The starting design is a nanobody (VHH) that rests its three CDRs and part of its framework against a helix-turn-helix domain-containing protein from Nitrospirota.

Target sequence: MSTLPLSLRQKDGVVERHQLEGNDPSDRYFSRAILVSRVAQGYLAKLTYEALAVEGQTYPTIAATVSSAVDKLRELGFRRMRTRPNFKGRRYLAEKETWIEYLDP

Starting design: QLQLVESGGGLVQAGGSMRLSCAASGSSSIYIDGWHRQAPGKQRELVAAILGGGTQYDDSVKGRFTISRDNTKNTVYLQMNSLKVEDTAVYYCARLVYRRRGPSTYWGQGTQVTVSS

A model of the two together, with the target as the first chain:
């Protein structure tokens, strides 16, 4: 992966992309991108899963807004979720970052 | 085949209330029901979703809108209170169904909600 997609480079405020993996409510593996943007009061995470467009809450830290977005999926029956950053700005992170794993209820 | 039929839309004054209904024909074992809306010139956006007892809301409607489901009628509702002109849109119900080949989304035809000042 040599460059950021054009759509990411054109979005104002997007500072990181995180990989999200887990199991959907039918217990099947899924993988999606979380886009993290800089906003007036901190950072805001957004993700889309099929028809579900989910936003986290705005927080001063990236980890907190990402966790808040994951929490919204957890409430809808998504399980065994984990995230890690895989882009910072335009830079692809060549080595895999450590996963953050989210507890199931 | 699964069909979704919305009802309950119309004209309402700002500050008013309205309840939308979505009747589903057919059964599914695992599904997420949701309400979406599309204002003129804008992309369709998720308003609320429900799976079992779990709910999610767009921040712009949290505290004003409530999604609920009556399983005996196979019907999902959206109660909309404290309506604002910005809530004007076509509202669509949707069901995300998990089948053997993966998720599929079924959509209703939409119902217009118009909030006048």
């Amino acid at each position: 992966m040599s460059t950021l997609p054009l759509s990411l480079r054109q979005k104002d405020g997007v500072v990181e992309r995180h990989q999200l993996e887990g199991n959907d409510p039918s217990d099947r593996y899924f993988s999606r991108a979380i886009l993290v943007s800089r906003v007036a009061q901190g950072y805001l995470a957004k993700l889309t899963y099929e028809a579900l467009a989910v936003e986290g809450q705005t927080y001063p830290t990236i980890a907190a807004t990402v966790s808040s977005a994951v929490d919204k999926l957890r409430e809808l029956g998504f399980r065994r979720m984990r995230t890690r950053p895989n882009f910072k700005g335009r830079r692809y992170l060549a080595e895999k970052e450590t996963w953050i794993e989210y507890l199931d209820p | 085949q699964l069909q979704l039929v919305e009802s309950g839309g119309g004209l309402v004054q700002a500050g008013g209330s309205m309840r939308l209904s979505c009747a589903a024909s057919g059964s599914s074992s695992i599904y997420i029901d949701g309400w979406h809306r599309q204002a003129p010139g804008k992309q369709r956006e998720l308003v609320a979703a429900i799976l079992g007892g779990g709910t999610q809301y767009d921040d712009s409607v949290k505290g004003r809108f409530t999604i609920s489901r009556d399983n005996t009628k196979n019907t999902v509702y959206l109660q909309m209170n404290s309506l604002k002109v910005e809530d004007t849109a076509v509202y669509y119900c949707a069901r995300l169904v998990y089948r053997r080949r993966g998720p599929s989304t079924y959509w209703g035809q939409g119902t217009q909600v118009t909030v006048s000042s």

All structures are computed, and each change in binding reflects how a structure prediction model rates that variant's interface, not a measurement. Residues are numbered sequentially along each chain, without an antibody numbering scheme.

In CDR3, the binder's Y98 lies against target D24, P25, S26 and Y49, while its L96, P103 and T105 cover the target stretch from Y49 to A51. CDR1 meets target P25, S26 and L52, and CDR2 leans on the helical residues K72 and L76. The framework adds contacts with target A51 and L52 and a salt bridge to K72. Each design is built on and compared with the template, the best design up to that point.

The first design carries Y98→F in CDR3, where the tyrosine both packs and donates or accepts a hydrogen bond with target Y49. The substitution is predicted to improve binding greatly and enters the template. Phenylalanine keeps target D24, P25 and Y49, gives up S26 and the hydrogen bond, and reaches F78. This partly nonpolar site probably suits a ring with no hydroxyl to strip of water.

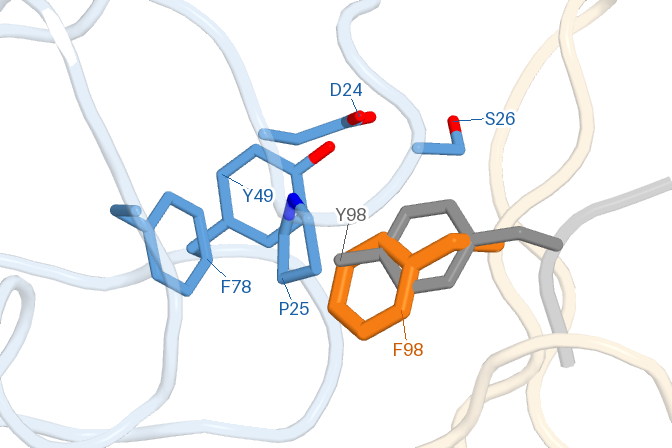
Y98→F among target D24, P25, S26, Y49 and F78, with the old side chain gray, the new one orange and target residues blue. Only one of the repeated predictions is pictured each time, with dashes for its possible hydrogen bonds; only those that persist from model to model count as bonds in the text.

R101→N replaces a CDR3 arginine that only grazes target R28. The design ranks about the same, and the template stands. Asparagine is equally peripheral, so the positive charge here seems to matter little.

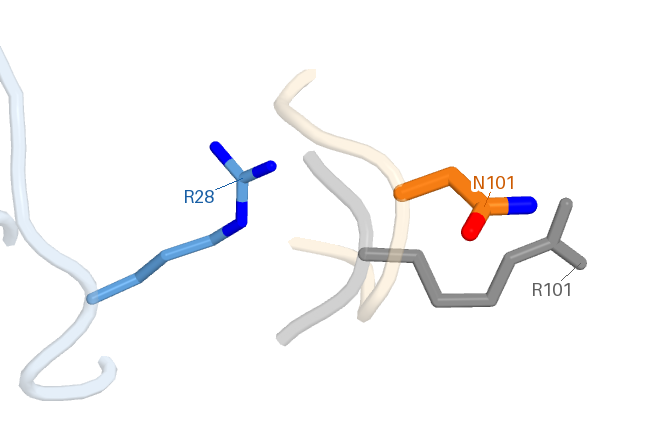
R101→N beside target R28.

L51→K + Q56→N alters CDR2, where the leucine rests on target P25 and L76 and the glutamine on K72 and L76. The modelled interaction gets stronger, and both substitutions are kept. Lysine retains the leucine's partners, plausibly through the hydrocarbon part of its side chain, while asparagine trades the helix packing for a hydrogen bond to the backbone of target A53. Because the two arrive together, neither can be credited alone.

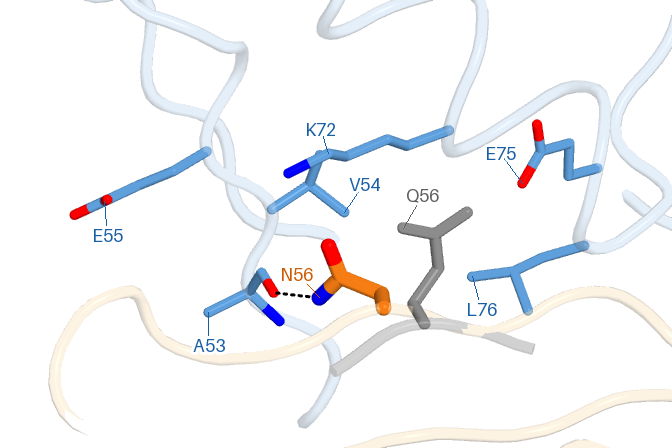
Q56→N with target A53, V54, E55, K72 and L76.

I32→L + F98→W changes a CDR1 isoleucine in light contact with target L52, L76 and F78, along with the ring seated on D24, P25, Y49 and F78. This design ranks far worse and is dropped. The pose shifts, tryptophan finds no stable contact, leucine only brushes target L76, and binder N56 loses its hydrogen bond. The indole may be too large for the site, although the altered branching at binder position 32 could contribute.

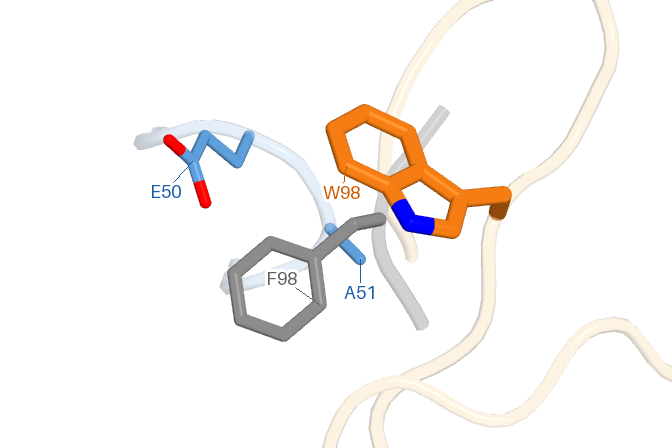
F98→W near target E50 and A51, with the old binder laid onto the new pose.

In CDR2, T55→R replaces a threonine at the fringe of target E75 and L76. Predicted binding is essentially unchanged, so threonine stays. Arginine could in principle pair with the glutamate, but it remains just as marginal and forms no salt bridge.

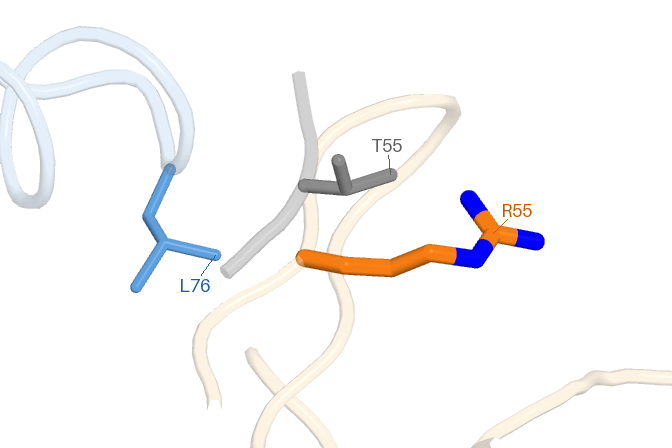
T55→R beside target L76.

N56→L exchanges the asparagine that hydrogen-bonds to the backbone of target A53. The design ranks better and becomes the template. Leucine lies against target K72 and L76, while binder I32 gains packing with target L52, and binder L96 with target Y49 and L52. A nonpolar side chain against the helix's leucine and lysine stem appears to be worth more than the hydrogen bond it displaces.

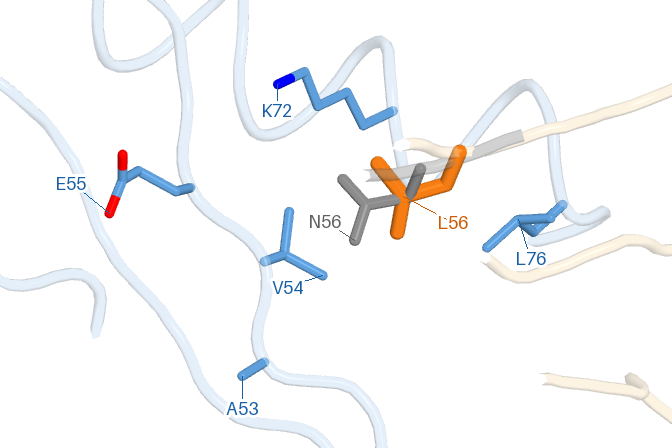
N56→L with target A53, V54, E55, K72 and L76.

L56→N + G102→S changes that leucine on target K72 and L76 together with a CDR3 glycine that skims R28. The pair is predicted to impair binding and is not kept. Asparagine regains its bond to target A53, but binder I32 and L96 lose their packing with target L52. Serine still hardly reaches R28, which makes the lost nonpolar contact the likelier cause.

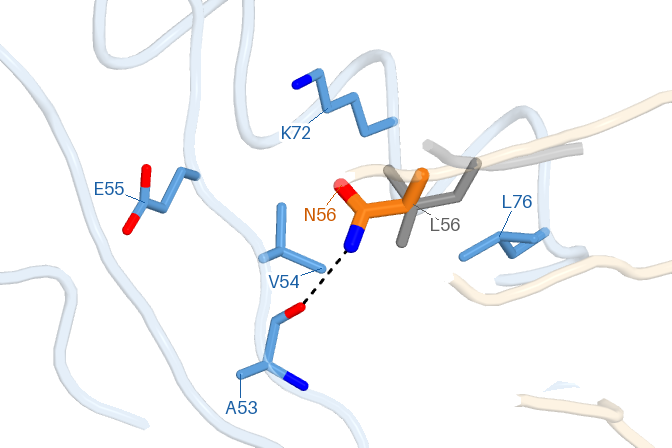
L56→N with target A53, V54, E55, K72 and L76.

The next design carries G102→S alone, at the same glycine on the edge of target R28. It ranks level with the template, which is retained. Serine adds little contact of its own, and changes elsewhere, including a backbone hydrogen bond between binder R99 and target R28, bring no net gain. This points to L56→N as the source of the preceding decline.

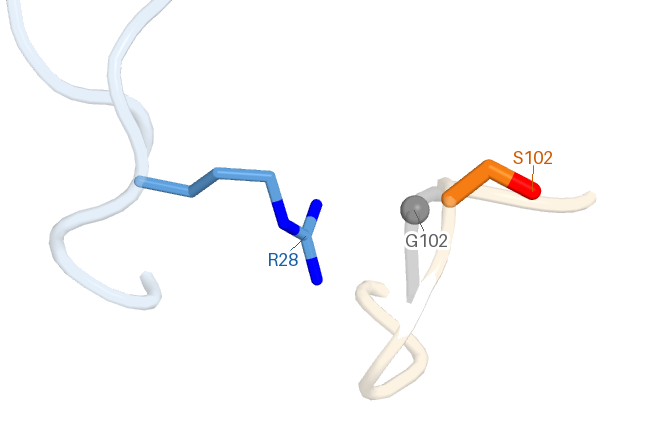
G102→S beside target R28.

G102→N puts a larger polar residue in place of that lightly touching glycine. The modelled interaction is about as strong as before, and glycine remains. Asparagine also just brushes target R28, suggesting that the position has room but little to grip.

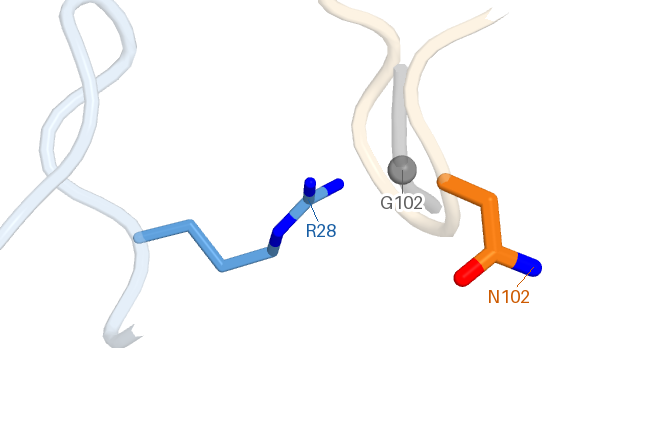
G102→N next to target R28.

R101→Y + G102→R replaces both of these CDR3 neighbours on the margin of target R28. The ranking hardly moves, and neither substitution is carried forward. Despite their size, both new side chains make only glancing contact with R28, probably because this part of the loop faces mostly solvent.

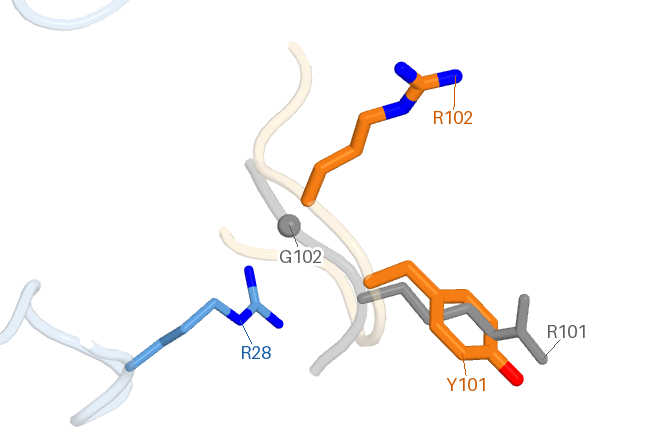
R101→Y + G102→R near target R28.

L56→E places a carboxylate where leucine meets target K72 and L76. The modelled interaction gets much weaker, so leucine stays. Glutamate still lies along both residues, but it also comes against target E75. Repulsion between the two acids, with the cost of partly burying a charge, likely outweighs any attraction to K72.

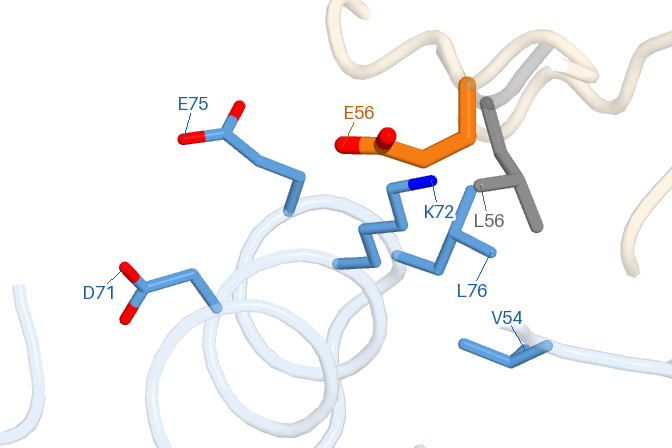
L56→E among target V54, D71, K72, E75 and L76.

I50→N + G102→I alters a CDR2 isoleucine that scarcely reaches target L76 and the glycine near R28. The design ranks worse and is set aside. Asparagine stays at the edge of L76 and the new isoleucine has no consistent partner, so the direct contacts do not explain the result. Binder I50 may help support CDR2, but neither substitution is tested alone.

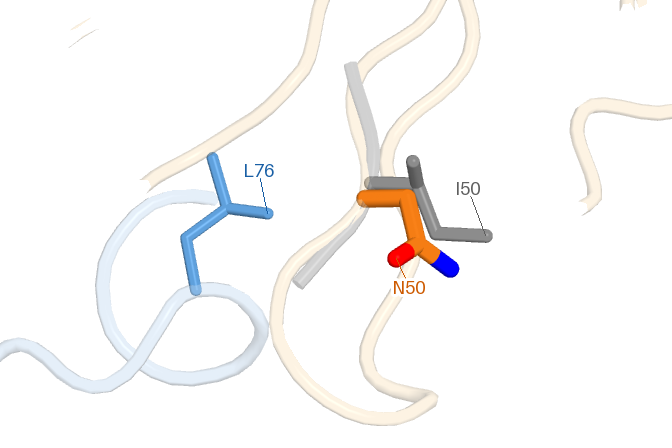
I50→N beside target L76.

In CDR1, I30→T replaces an isoleucine resting on target P25 and S26. No appreciable change in binding is predicted, and the template holds. The smaller threonine keeps P25 and lets go of S26, which suggests that the latter contact is dispensable.

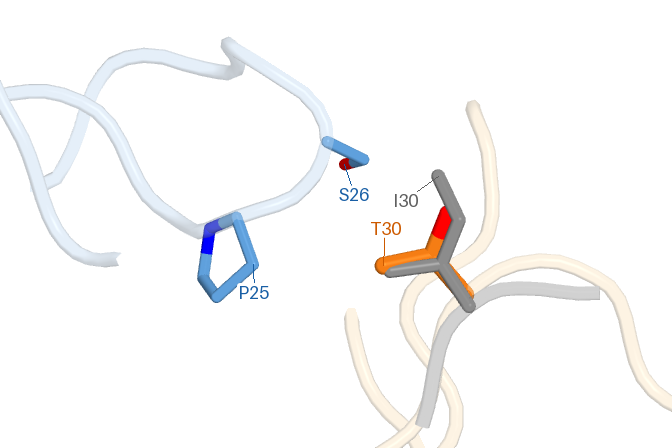
I30→T with target P25 and S26.

R100→K swaps one basic residue for another where CDR3 lightly touches target R28. The two designs rank about equally, and arginine is retained. The lysine variant forms a backbone hydrogen bond to R28, but such a bond may gain little over bonding to water.

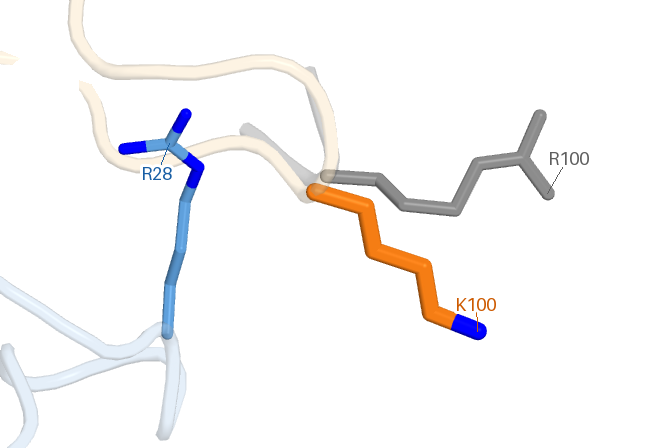
R100→K beside target R28.

T105→I changes a CDR3 threonine that sits against target A51. The modelled interaction holds steady, leaving the template as it is. Isoleucine, branched like threonine, meets the same alanine, and its extra nonpolar surface apparently finds nothing more to cover.

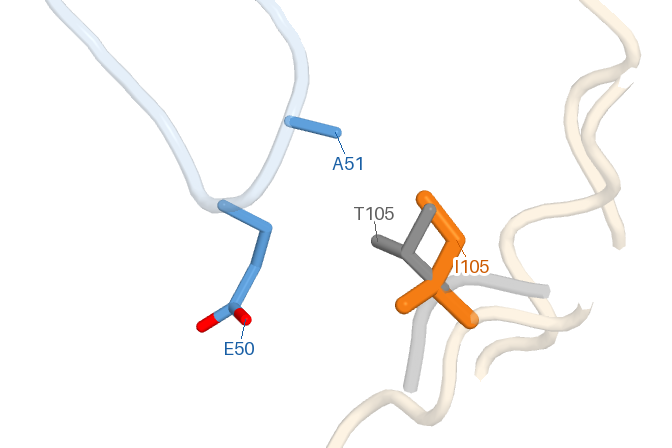
T105→I with target E50 and A51.

L56→F introduces an aromatic ring in place of the leucine on target K72 and L76. It is predicted to impair binding and is not adopted. Phenylalanine keeps K72 and reaches target V54, but loses L76. Being nonpolar seems insufficient here, as the flat ring probably fits the helix less well than leucine does.

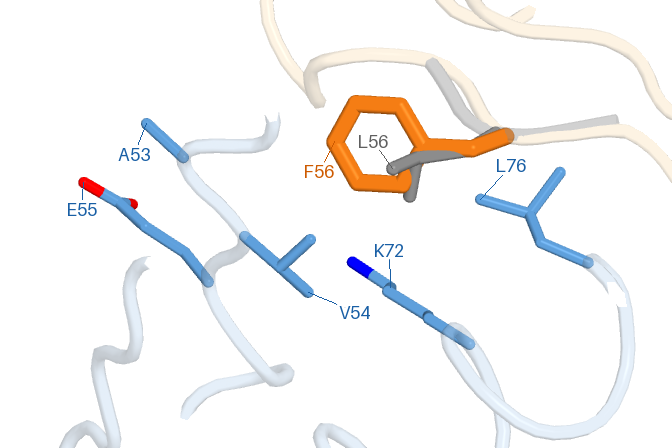
L56→F among target A53, V54, E55, K72 and L76.

P103→Y + T105→M replaces the CDR3 proline on target Y49 and E50 and the threonine on A51. The result ranks far below the template, which is kept. Both new residues hold the same partners, and tyrosine adds a hydrogen bond to E50, yet binder F98 loses target F78. That contact also disappears in designs with unchanged rank, so it cannot explain the drop alone. Proline may hold the loop in a favorable shape, though an effect of methionine is not excluded.

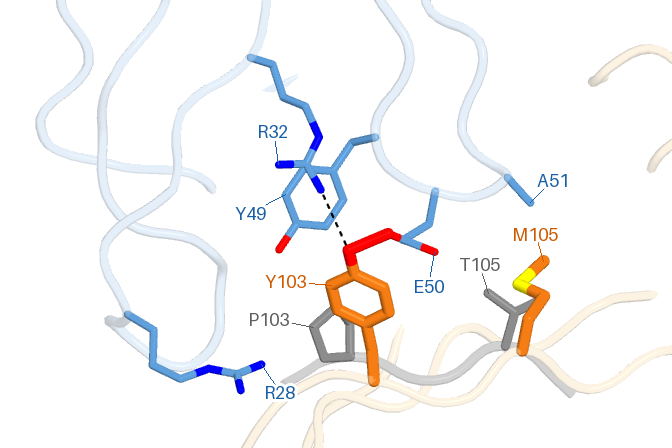
P103→Y + T105→M with target R28, R32, Y49, E50 and A51.

A49→E lengthens and charges a CDR2 alanine that makes slight contact with target L52 and L76. Predicted binding falls sharply, and alanine stays. The variant cannot be placed reliably on the target, so its contacts are unknown. A likely reading is that the space beside the two leucines is too tight or too nonpolar for glutamate.

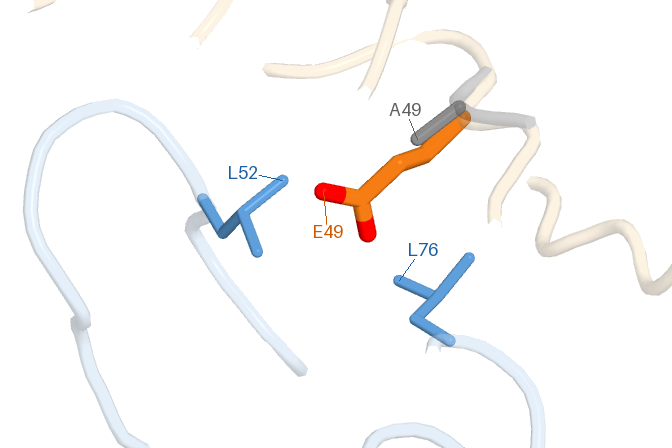
A49→E near target L52 and L76, with the variant laid onto the template's pose.

I30→L + L56→N changes the isoleucine on target P25 and S26 and the leucine on K72 and L76. The modelled interaction becomes much weaker, and the pair is discarded. Binder L30 keeps both partners, whereas N56 touches target K72 without L76 or the earlier hydrogen bond to A53. Losing leucine at position 56 probably accounts for part of the decline, but its size leaves room for a contribution from I30→L.

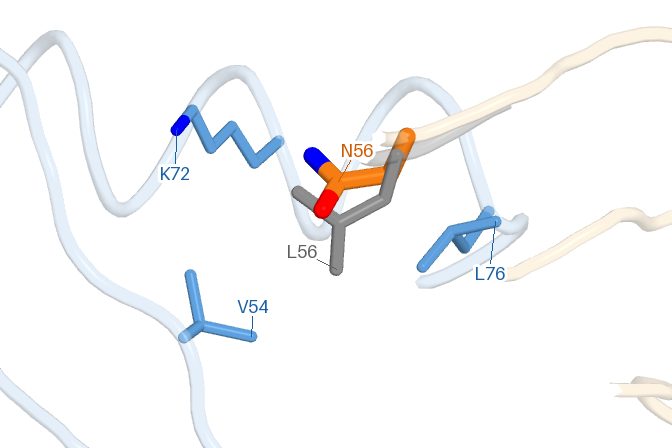
L56→N with target V54, K72 and L76.

The best design overall is the template established by N56→L. It differs from the start by L51→K + Q56→L + Y98→F, ranks far better, and has a confidently predicted interface.

Final design: QLQLVESGGGLVQAGGSMRLSCAASGSSSIYIDGWHRQAPGKQRELVAAIKGGGTLYDDSVKGRFTISRDNTKNTVYLQMNSLKVEDTAVYYCARLVFRRRGPSTYWGQGTQVTVSS

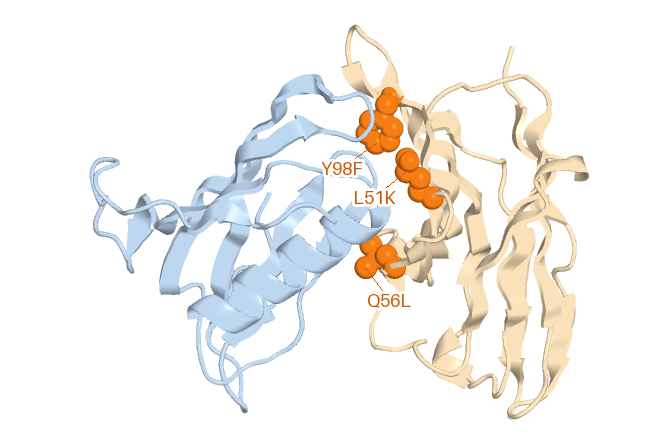
The final complex, with the target pale blue, the binder pale orange and the side chains of L51→K + Q56→L + Y98→F as orange spheres.

Against this target, the predictions favor nonpolar side chains of closely matched size, most clearly at two binder positions. Position 98 does best with phenylalanine against target D24, P25, Y49 and F78. Tyrosine ranks far lower, as does tryptophan in the one pairing tried. Position 56 does best with leucine against target K72 and L76, ahead of asparagine, phenylalanine and especially glutamate. Lysine at binder position 51 is compatible with target P25 and L76, though its own contribution is unresolved.

Around these, binder I32, H36, L46, L96, P103, T105 and W107 cover the target segment from Y49 to A53. Binder position 30 accepts isoleucine or threonine, as does 105. Polar or charged substitutions at binder positions 55 and 100 to 102 leave predicted binding about where it is, and added hydrogen bonds are no reliable route to a better rank. The predictions favor keeping a small residue at binder position 49 and, more tentatively, isoleucine at 50 and proline at 103. They argue against bulkier rings at 56 and probably 98, and against an acidic side chain beside target E75 or next to target L52 and L76.